The target is TrxA thiol-disulfide isomerase and thioredoxins, from uncultured Caudovirales phage.

Target sequence: MNMKILKFSASWCGPCKMLSMTIKGIEDQIPYPVEEIDIDVNTEMAQKYSIRGVPTMVLVDGDKEVKRKVGAMTTPELKQFLSI

Starting antibody, heavy then light chain, each numbered sequentially from its own first residue: VH: EVQLVESGGGLVQPGGSLRLSCAASGFPNRYYAMHWVRQAPGKGLEWVASIDTEDGDTYYADSVKGRFTISADTSKNTAYLQMNSLRAEDTAVYYCARPRWLVGGGIYLRYWGQGTLVTVSS VL: DIQMTQSPSSLSASVGDRVTITCRASQSIGDHLAWYQQKPGKAPKLLIYSTAFLQSGVPSRFSGSRSGTDFTLTISSLQPEDFATYYCQQNGDPEEYILTFGQGTKVEIK

Predicted complex (target, then binder):
């Protein structure tokens, strides 16, 4: 199993901070590592995944994208995204 | 250092055509959404058209459908608005505008050009 | 299509006053609302995005809020440089690039 979550964000992004708080609120239930990717620093990764906006959560299995969600999520939406 | 520069405005007779250009520079990302927003003299802002150059999808206000065509040339970082069958009510300052990124899933127009005036009059 | 009803169309206020401008969406748009300031002869300037977040460089006297489909821009202490016209703008569906502006509110300083 090689699943992880790529969280594309930026330091100036209000909705990104809201998503981080939502993630922290259920961090004990999250079954995958969450890797923060700052789109202003790691432009190569943002291009690789065709990121149009922040926040964007991408679930990957190794190098393969499984699904993604654009925008901030409520706790129920985040649980649905994670299938938990 | 981000710039949007409109050009191509001018005086045209009813039924005529104009092509507006919006040259973009200083954007570090591949997100190529461009929006045209117009403002008639003494009036409010009116969205006209949008393009997503990644998907090629285009969107138009009902007031311009069938007469205006938005397009882009990503190799020149330039968007265009082809305006045909112009009417007096199309007289306005035309702005191009775009976000840097979608934020929270929404479109928020952080960057605007200076505008170019289109006058449709006999 | 989604209509934005902005009120009032104009107002006059004194320096230091609290000013409130309202936009109502004809249906739910979530938090997908922006506020713009436009001064005569200039392009609009983004003030607030996603209902309540201040754009970089915008003074903290500006704030945004929502109750259902009613959105409010508040200027807590009006300054002379706040003489301008204000517009709300919605885009409720990120998959569709259809935008709608309110009709505008002209704020005049007494």
């Amino acid at each position: 199993m090689n699943m992880k979550i790529l969280k594309f964000s930026a330091s100036w992004c209000g909705p990104c901070k809201m998503l981080s708080m939502t993630i922290k609120g259920i961090e004990d239930q999250i079954p995958y590592p969450v890797e923060e990717i700052d789109i202003d620093v790691n432009t190569e990764m943002a291009q690789k995944y065709s990121i149009r906006g922040v926040p964007t959560m991408v679930l990957v299995d190794g190098d393969k994208e499984v699904k993604r969600k654009v925008g901030a999520m409520t706790t129920p939406e985040l649980k649905q995204f994670l299938s938990i | 250092e981000v710039q949007l520069v409109e050009s191509g405005g001018g005086l045209v007779q009813p039924g005529g055509s104009l092509r507006l250009s919006c040259a973009a520079s200083g954007f570090p990302n591949r997100y190529y959404a461009m929006h045209w927003v117009r403002q008639a003299p003494g009036k409010g802002l009116e969205w006209v058209a949008s393009i997503d150059t990644e998907d090629g999808d285009t969107y138009y206000a009902d007031s311009v459908k069938g007469r205006f065509t938005i397009s882009a040339d990503t190799s020149k970082n330039t968007a265009y608005l082809q305006m045909n069958s112009l009417r007096a009510e199309d007289t306005a300052v035309y702005y191009c505008a775009r976000p840097r990124w979608l934020v929270g899933g929404g479109i928020y127009l952080r960057y605007w050009g200076q505008g170019t005036l289109v006058t449709v009059s006999s | 299509d989604i209509q934005m009803t902005q009120s009032p169309s104009s107002l006059s206020a004194s320096v230091g006053d609290r000013v409130t401008i309202t936009c109502r969406a004809s249906q739910s748009i979530g938090d997908h609302l922006a506020w713009y300031q436009q001064k005569p002869g200039k392009a609009p300037k983004l003030l607030i995005y996603s209902t309540a977040f201040l754009q970089s460089g915008v003074p903290s006297r500006f704030s945004g809020s929502r109750s259902g489909t009613d959105f409010t821009l508040t200027i807590s202490s009006l300054q002379p440089e706040d003489f301008a016209t204000y517009y709300c703008q919605q885009n409720g569906d990120p998959e569709e690039y259809i935008l709608t502006f309110g009709q505008g509110t002209k704020v005049e300083i007494k």

No binding was measured for anything described here; every structure and every effect is a computed prediction.

## Round 1: heavy Glu54Tyr

The first substitution, heavy Glu54Tyr in CDR-H2, is predicted to be strongly harmful, so the starting design remains the best design so far. Heavy Glu54 only grazes the target's Arg52. With tyrosine there, the model gives no placement reliable enough to read contacts from. A likely reason is charge: glutamate is negative and suits a nearby arginine, while tyrosine is neutral.

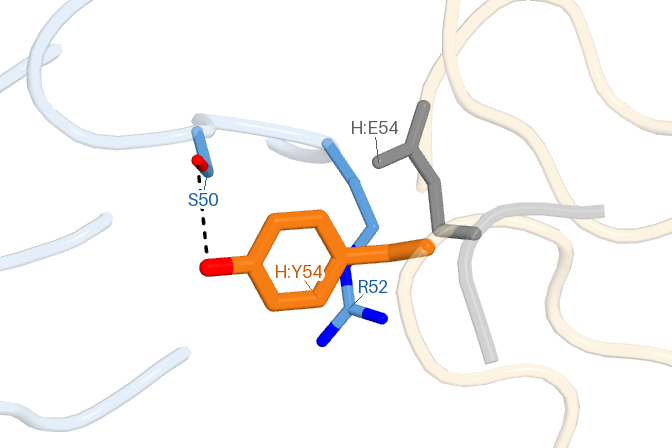
Close-up of heavy Glu54Tyr with target residues Ser50 and Arg52; the old side chain is gray, the new one orange and the target blue. In every panel, a dashed line is a polar contact in that particular model; the text counts only contacts that most of the models share.

## Round 2: heavy Tyr31Gly

Heavy Tyr31Gly, in CDR-H1, is expected to be a weaker binder, and the starting design stays in place. Heavy Tyr31 lies against the target's Arg52, an arrangement that suits a flat aromatic ring beside a long, charged side chain. Glycine has no side chain to offer, which probably accounts for the loss, though the variant's own pose is too uncertain to confirm it.

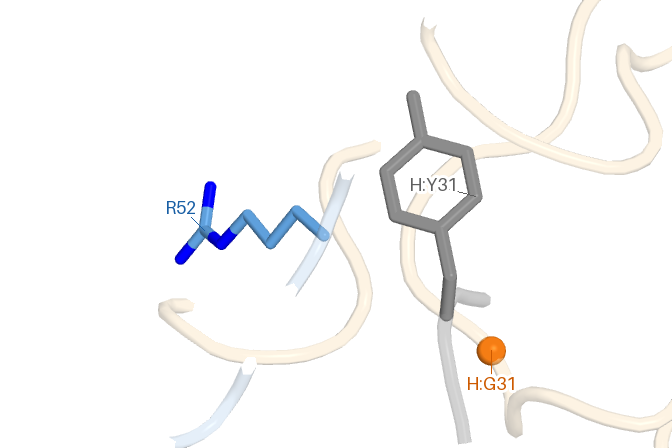
Close-up of heavy Tyr31Gly, laid onto the earlier design's pose, with target residue Arg52.

## Round 3: heavy Tyr31Pro

At the same position, heavy Tyr31Pro is predicted to be highly deleterious, and the starting design is kept. The tyrosine's contact with the target's Arg52 is again what is at stake, and again the model cannot place the variant with confidence. Proline lacks the aromatic ring and also stiffens the backbone, so it may disturb the loop as well as remove the contact.

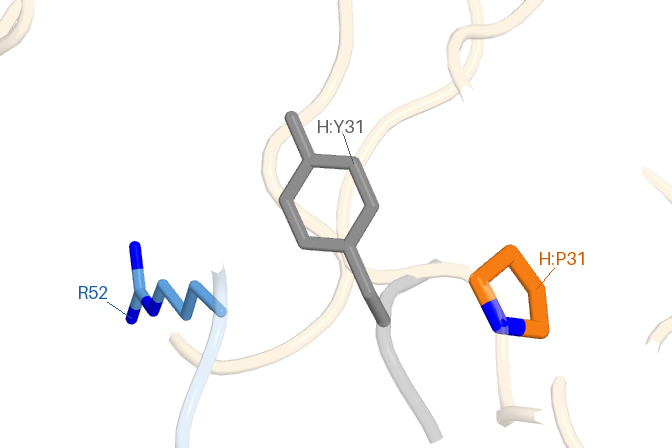
Close-up of heavy Tyr31Pro, laid onto the earlier design's pose, with target residue Arg52.

## Round 4: heavy Leu102Ser

Heavy Leu102Ser, in CDR-H3, is expected to be a much weaker binder, leaving the starting design as the best so far. Heavy Leu102 does two jobs: its backbone hydrogen-bonds to the backbone of the target's Arg52 and Val54, and its side chain rests on Arg52. No dependable pose emerges for the serine version. Serine is much shorter than leucine, so it may fill too little of the space beside Arg52.

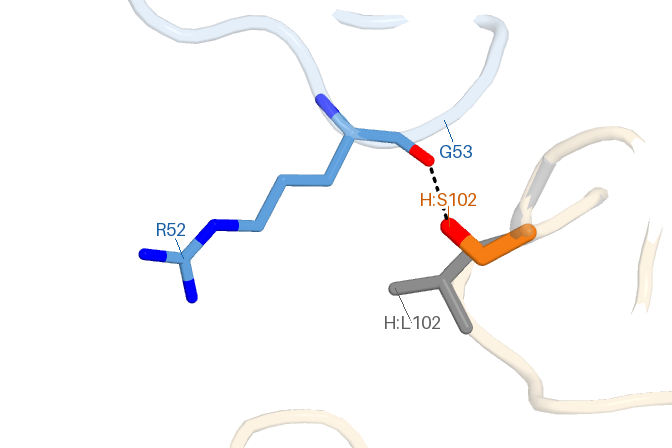
Close-up of heavy Leu102Ser with target residues Arg52 and Gly53.

## Round 5: heavy Arg30Gln

Heavy Arg30Gln, in CDR-H1, is predicted to be neutral, so it is not carried forward. The arginine packs against the target's Gln47; the glutamine loses that contact and makes only a faint one with the target's Ile51. Since the exchange costs nothing in the prediction, the original contact probably contributes little.

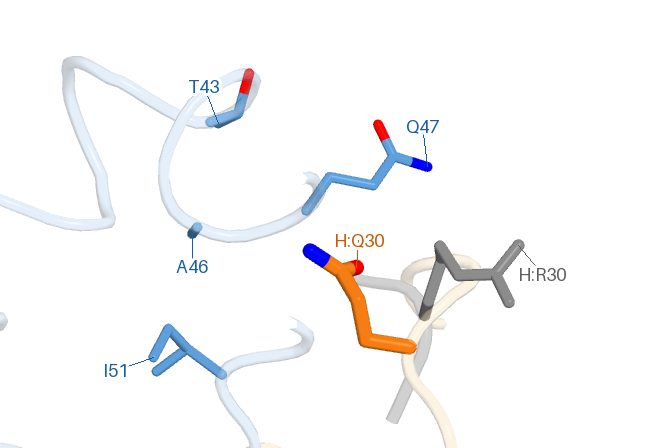
Close-up of heavy Arg30Gln with target residues Thr43, Ala46, Gln47 and Ile51.

## Round 6: heavy Leu102Ile

Heavy Leu102Ile is predicted to be harmless but no improvement, and the starting design stands. Every listed contact survives: the backbone hydrogen bonds to the target's Arg52 and Val54, and the side chain's packing on Arg52. Leucine and isoleucine are similar in size and equally hydrophobic, which fits the lack of change.

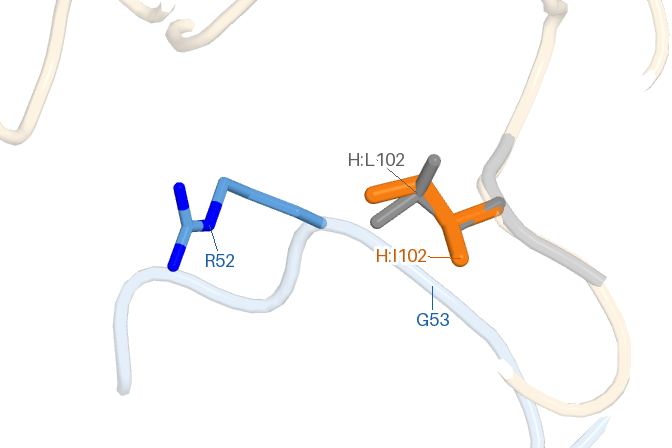
Close-up of heavy Leu102Ile with target residues Arg52 and Gly53.

## Round 7: heavy Gly104Ser

Heavy Gly104Ser, further along CDR-H3, is expected to be a weaker binder, and the starting design is retained. The glycine contributes a backbone-to-backbone hydrogen bond with the target's Val54. For the serine variant, the model offers no pose worth interpreting. Serine is small and polar, and nothing in the contacts says why it should do worse here.

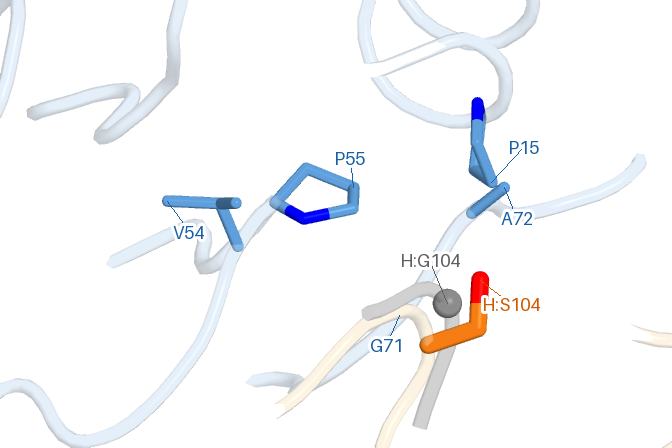
Close-up of heavy Gly104Ser with target residues Pro15, Val54, Pro55, Gly71 and Ala72.

## Round 8: heavy Gly104Leu

Heavy Gly104Leu is predicted to be severely harmful; the best design so far is still the starting one. What is at risk is the same backbone hydrogen bond to the target's Val54, and the variant's placement is once more unreliable. Leucine puts a bulky, purely hydrophobic side chain where there was none, and this stretch of the target may not accommodate it.

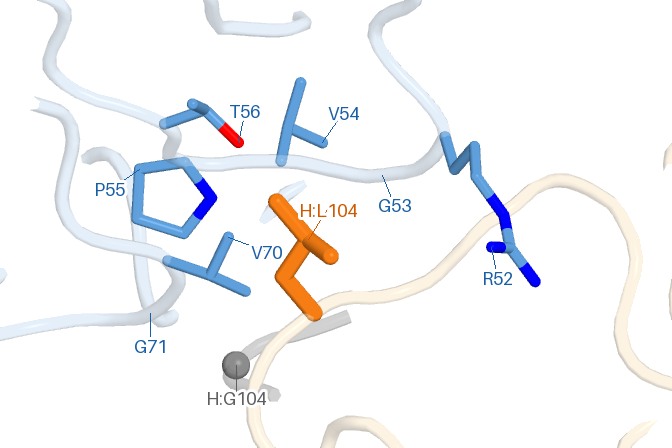
Close-up of heavy Gly104Leu with target residues Arg52, Gly53, Val54, Pro55, Thr56, Val70 and Gly71.

## Round 9: heavy Tyr31Asn

Back in CDR-H1, heavy Tyr31Asn is predicted to be deleterious, and the starting design holds its place. Asparagine is polar but small, and it has no ring to lay against the target's Arg52 as tyrosine does. That missing aromatic surface is the simplest explanation, although no trustworthy pose of the variant exists to show what replaces it.

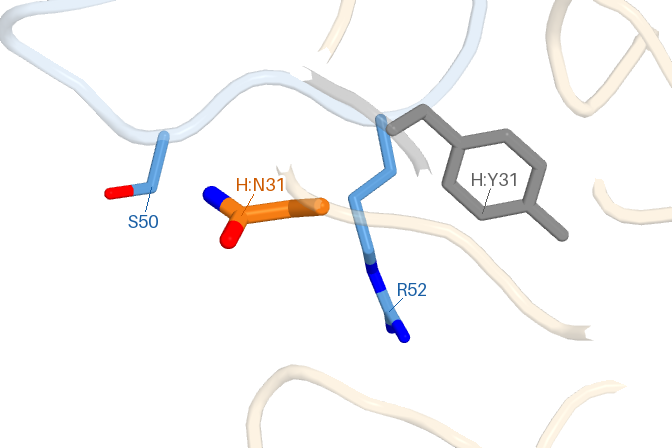
Close-up of heavy Tyr31Asn with target residues Ser50 and Arg52.

## Round 10: heavy Gly104Arg

Heavy Gly104Arg is expected to be a far weaker binder, so the starting design goes forward unchanged. The glycine's backbone bond to the target's Val54 is the only contact listed beforehand, and none can be read with confidence afterwards. Arginine is long and positively charged, and a side chain of that size may be hard to fit at a position that had none.

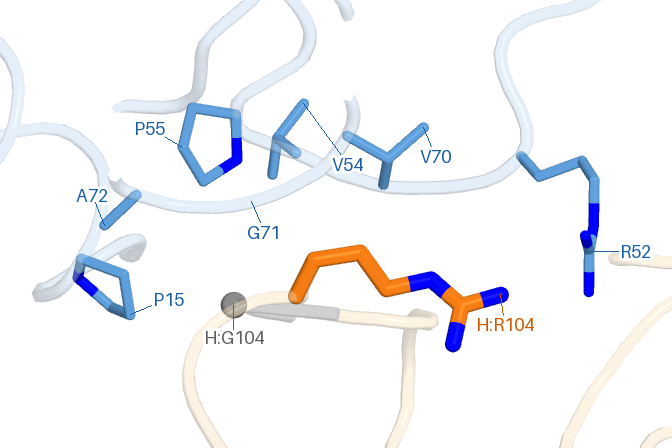
Close-up of heavy Gly104Arg with target residues Pro15, Arg52, Val54, Pro55, Val70, Gly71 and Ala72.

## Round 11: heavy Asp52Arg

Heavy Asp52Arg, in CDR-H2, is predicted to be harmful, and the starting design remains the reference. Heavy Asp52 forms a salt bridge with the target's Arg52, which happens to share its number. The substitution replaces a negative charge with a positive one, so attraction probably gives way to repulsion. The model finds no convincing pose for the result.

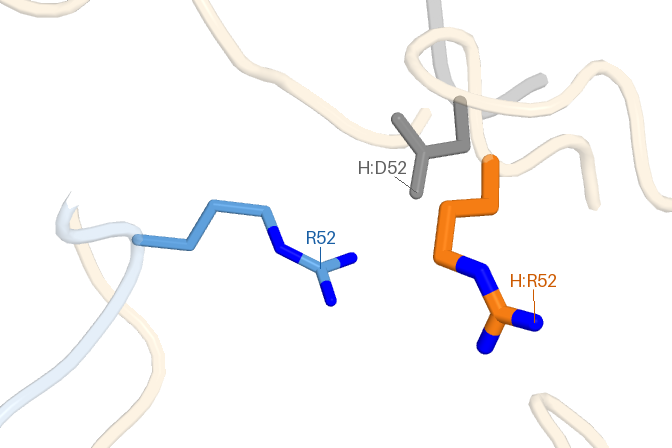
Close-up of heavy Asp52Arg with target residue Arg52.

## Round 12: heavy Trp101Val

Heavy Trp101Val, in CDR-H3, is predicted to be beneficial and becomes the best design so far. The tryptophan packs on the target's Trp12, Ile39, Ile51, Arg52 and Gly53; valine keeps only Trp12, Ile39 and Gly53. Elsewhere, heavy Asn29 gains a hydrogen bond to the target's Asp40 and heavy Arg100 now packs on Trp12, while heavy Tyr31 loses its contact with Arg52. Valine is still hydrophobic but much smaller, which may let its neighbors come closer to the target.

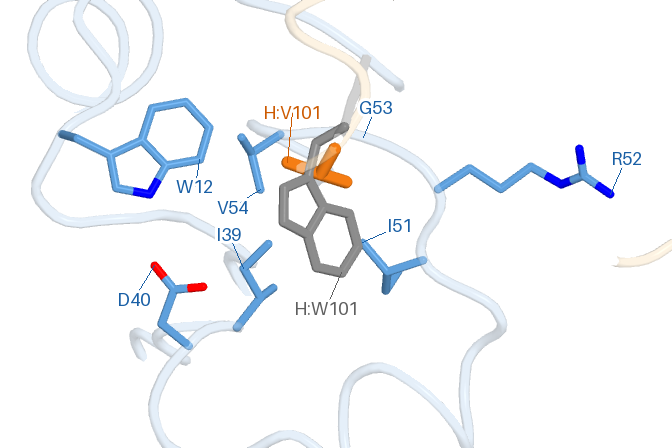
Close-up of heavy Trp101Val with target residues Trp12, Ile39, Asp40, Ile51, Arg52, Gly53 and Val54.

## Round 13: heavy Asn29Leu

Tried on the design carrying Val101, heavy Asn29Leu is expected to be a much weaker binder, and it is not kept. Heavy Asn29, in CDR-H1, hydrogen-bonds to the target's Asp40. Leucine's side chain cannot form hydrogen bonds, so it probably leaves that acidic residue without its polar partner. The variant's pose is too uncertain to reveal more.

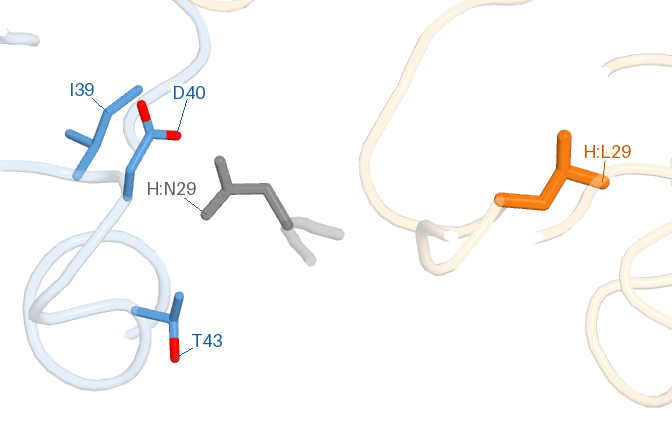
Close-up of heavy Asn29Leu, laid onto the earlier design's pose, with target residues Ile39, Asp40 and Thr43.

## Round 14: heavy Gly104Asp

Heavy Gly104Asp is predicted to be helpful and, joined to Val101, becomes the best design so far. The backbone hydrogen bond to the target's Val54 persists. The new side chain adds a hydrogen bond to the backbone of the target's Ala72 and packs on Pro15. Heavy Tyr31 regains its contact with Arg52, whereas heavy Asn29 loses its bond to Asp40. The extra polar contact is a plausible source of the gain.

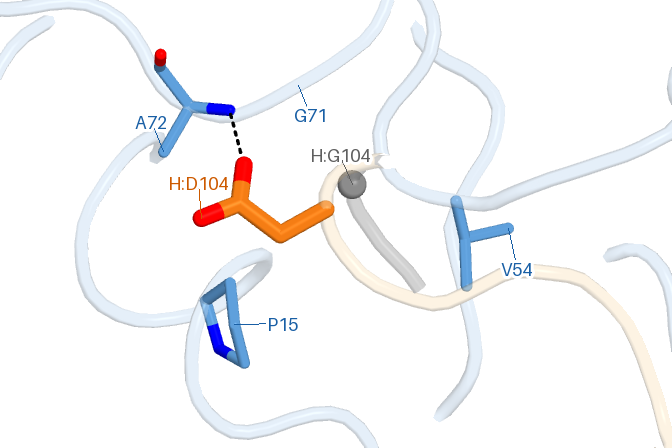
Close-up of heavy Gly104Asp with target residues Pro15, Val54, Gly71 and Ala72.

## Round 15: heavy Leu102Gln

Heavy Leu102Gln is expected to be a stronger binder and is carried forward with Val101 and Asp104. The contacts do not explain why. Both backbone hydrogen bonds, to the target's Arg52 and Val54, remain, but the side chain no longer packs on Arg52. Heavy Arg30 also lets go of Gln47, and heavy Tyr31 of Arg52. Glutamine does keep roughly leucine's length, unlike the serine tried earlier, and that may matter.

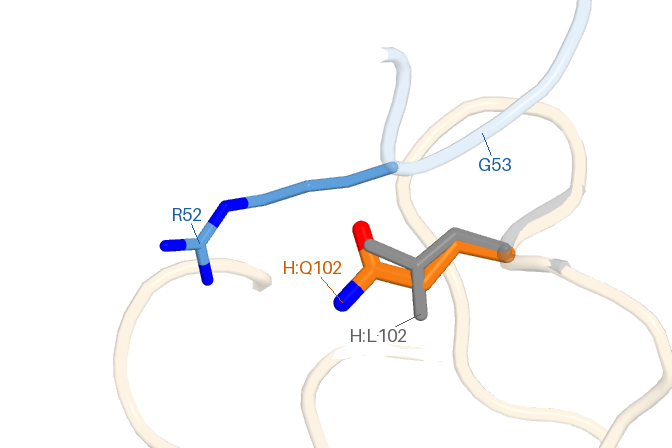
Close-up of heavy Leu102Gln with target residues Arg52 and Gly53.

## Round 16: heavy Asn29Leu

Heavy Asn29Leu returns on the updated design and is again predicted to be strongly deleterious, so asparagine stays. This time heavy Asn29 has no hydrogen bond to lose, only light touches on the target's Ile39, Thr43 and Ala46. A lost bond to Asp40 therefore cannot be the whole story. Leucine's hydrophobic character may simply suit this position poorly, but the model gives no firm pose to test the idea.

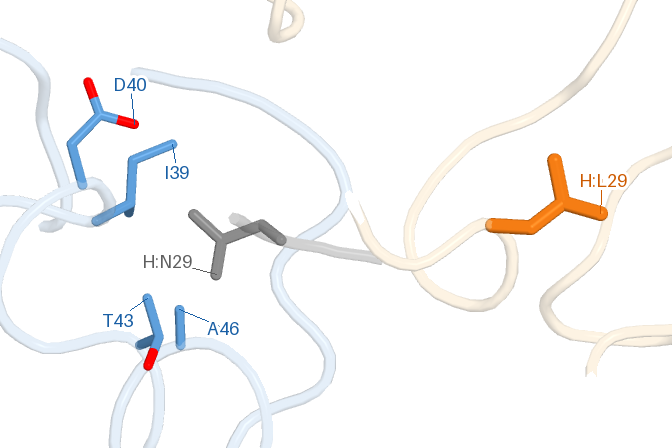
Close-up of heavy Asn29Leu, laid onto the earlier design's pose, with target residues Ile39, Asp40, Thr43 and Ala46.

## Round 17: heavy Asp104Ser

Heavy Asp104Ser is predicted to be very harmful, and the best design so far keeps its aspartate. Serine preserves both hydrogen bonds, to the backbone of the target's Val54 and Ala72, and heavy Arg30 even recovers its packing on Gln47. What disappears is the contact with the target's Pro15. Serine is smaller and uncharged, which may contribute, but the listed changes look modest for so large a predicted loss.

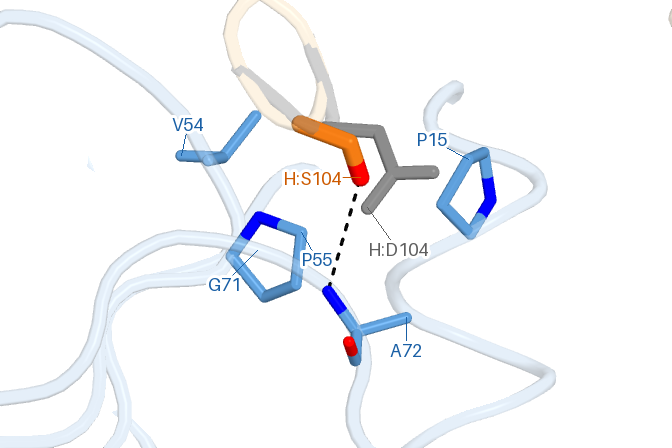
Close-up of heavy Asp104Ser with target residues Pro15, Val54, Pro55, Gly71 and Ala72.

## Round 18: light Tyr49Arg

Light Tyr49Arg, at a framework position, is expected to be a far weaker binder and is not adopted. The tyrosine's side chain hydrogen-bonds to the backbone of the target's Trp12 and Gly14; arginine keeps only the bond to Trp12. Nearby, light Phe53 loses its packing on the target's Pro15 and Met18. Arginine's length and charge may disturb this otherwise largely uncharged patch.

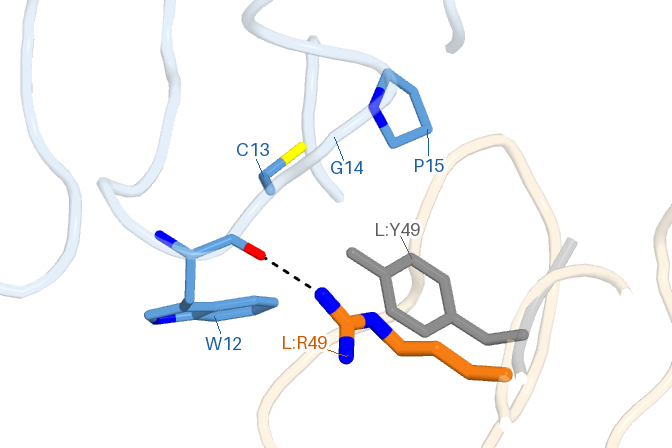
Close-up of light Tyr49Arg with target residues Trp12, Cys13, Gly14 and Pro15.

## The best design and what this target wants

The best design overall carries heavy Trp101Val, Leu102Gln and Gly104Asp, and is predicted to be a far stronger binder than the starting antibody.

Final antibody, heavy then light chain: VH: EVQLVESGGGLVQPGGSLRLSCAASGFPNRYYAMHWVRQAPGKGLEWVASIDTEDGDTYYADSVKGRFTISADTSKNTAYLQMNSLRAEDTAVYYCARPRVQVDGGIYLRYWGQGTLVTVSS VL: DIQMTQSPSSLSASVGDRVTITCRASQSIGDHLAWYQQKPGKAPKLLIYSTAFLQSGVPSRFSGSRSGTDFTLTISSLQPEDFATYYCQQNGDPEEYILTFGQGTKVEIK

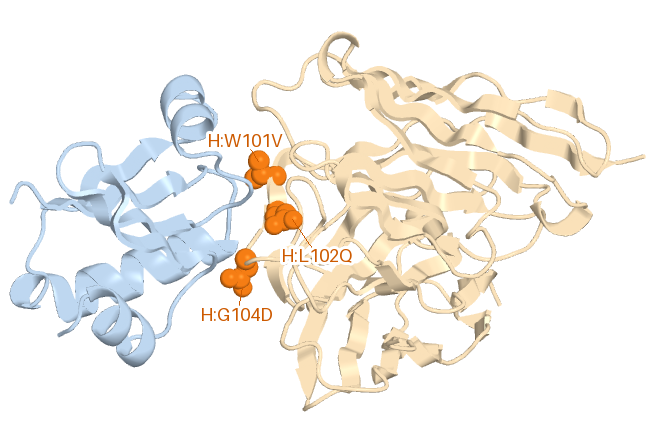
The whole final complex, with the target in pale blue, the binder in pale orange and the side chains that differ from the start as orange spheres.

The predictions favor negative charge facing the target's Arg52. In the final model, heavy Asp52 and Glu54 both form salt bridges with it, and replacing either was predicted to hurt. Heavy Arg100 supplies the reverse pairing, with the target's Asp40.

In CDR-H3, position 101 favors a compact hydrophobic residue against the target's Trp12 and Ile39; valine is predicted to beat tryptophan. At 102, the backbone hydrogen bonds persist with leucine, isoleucine and glutamine. Glutamine is preferred, for unclear reasons, and serine is best avoided. At 104, aspartate is favored, bonding to the backbone of Ala72 and touching Pro15. Serine is predicted to fail there both before and after the other changes; leucine and arginine also fail, but were tried only in the starting design.

In CDR-H1, keep asparagine at 29 and avoid leucine. Keep tyrosine at 31 rather than glycine, proline or asparagine, with some doubt: those were tested only at the start, and the final model no longer shows tyrosine's contact with Arg52. Position 30 appears tolerant.

On the light chain, Tyr49 and Phe53 cover the target's Trp12 to Met18 region. The predictions favor keeping tyrosine at 49 and avoiding arginine; Phe53 was never varied, so its importance is inferred only from its contacts.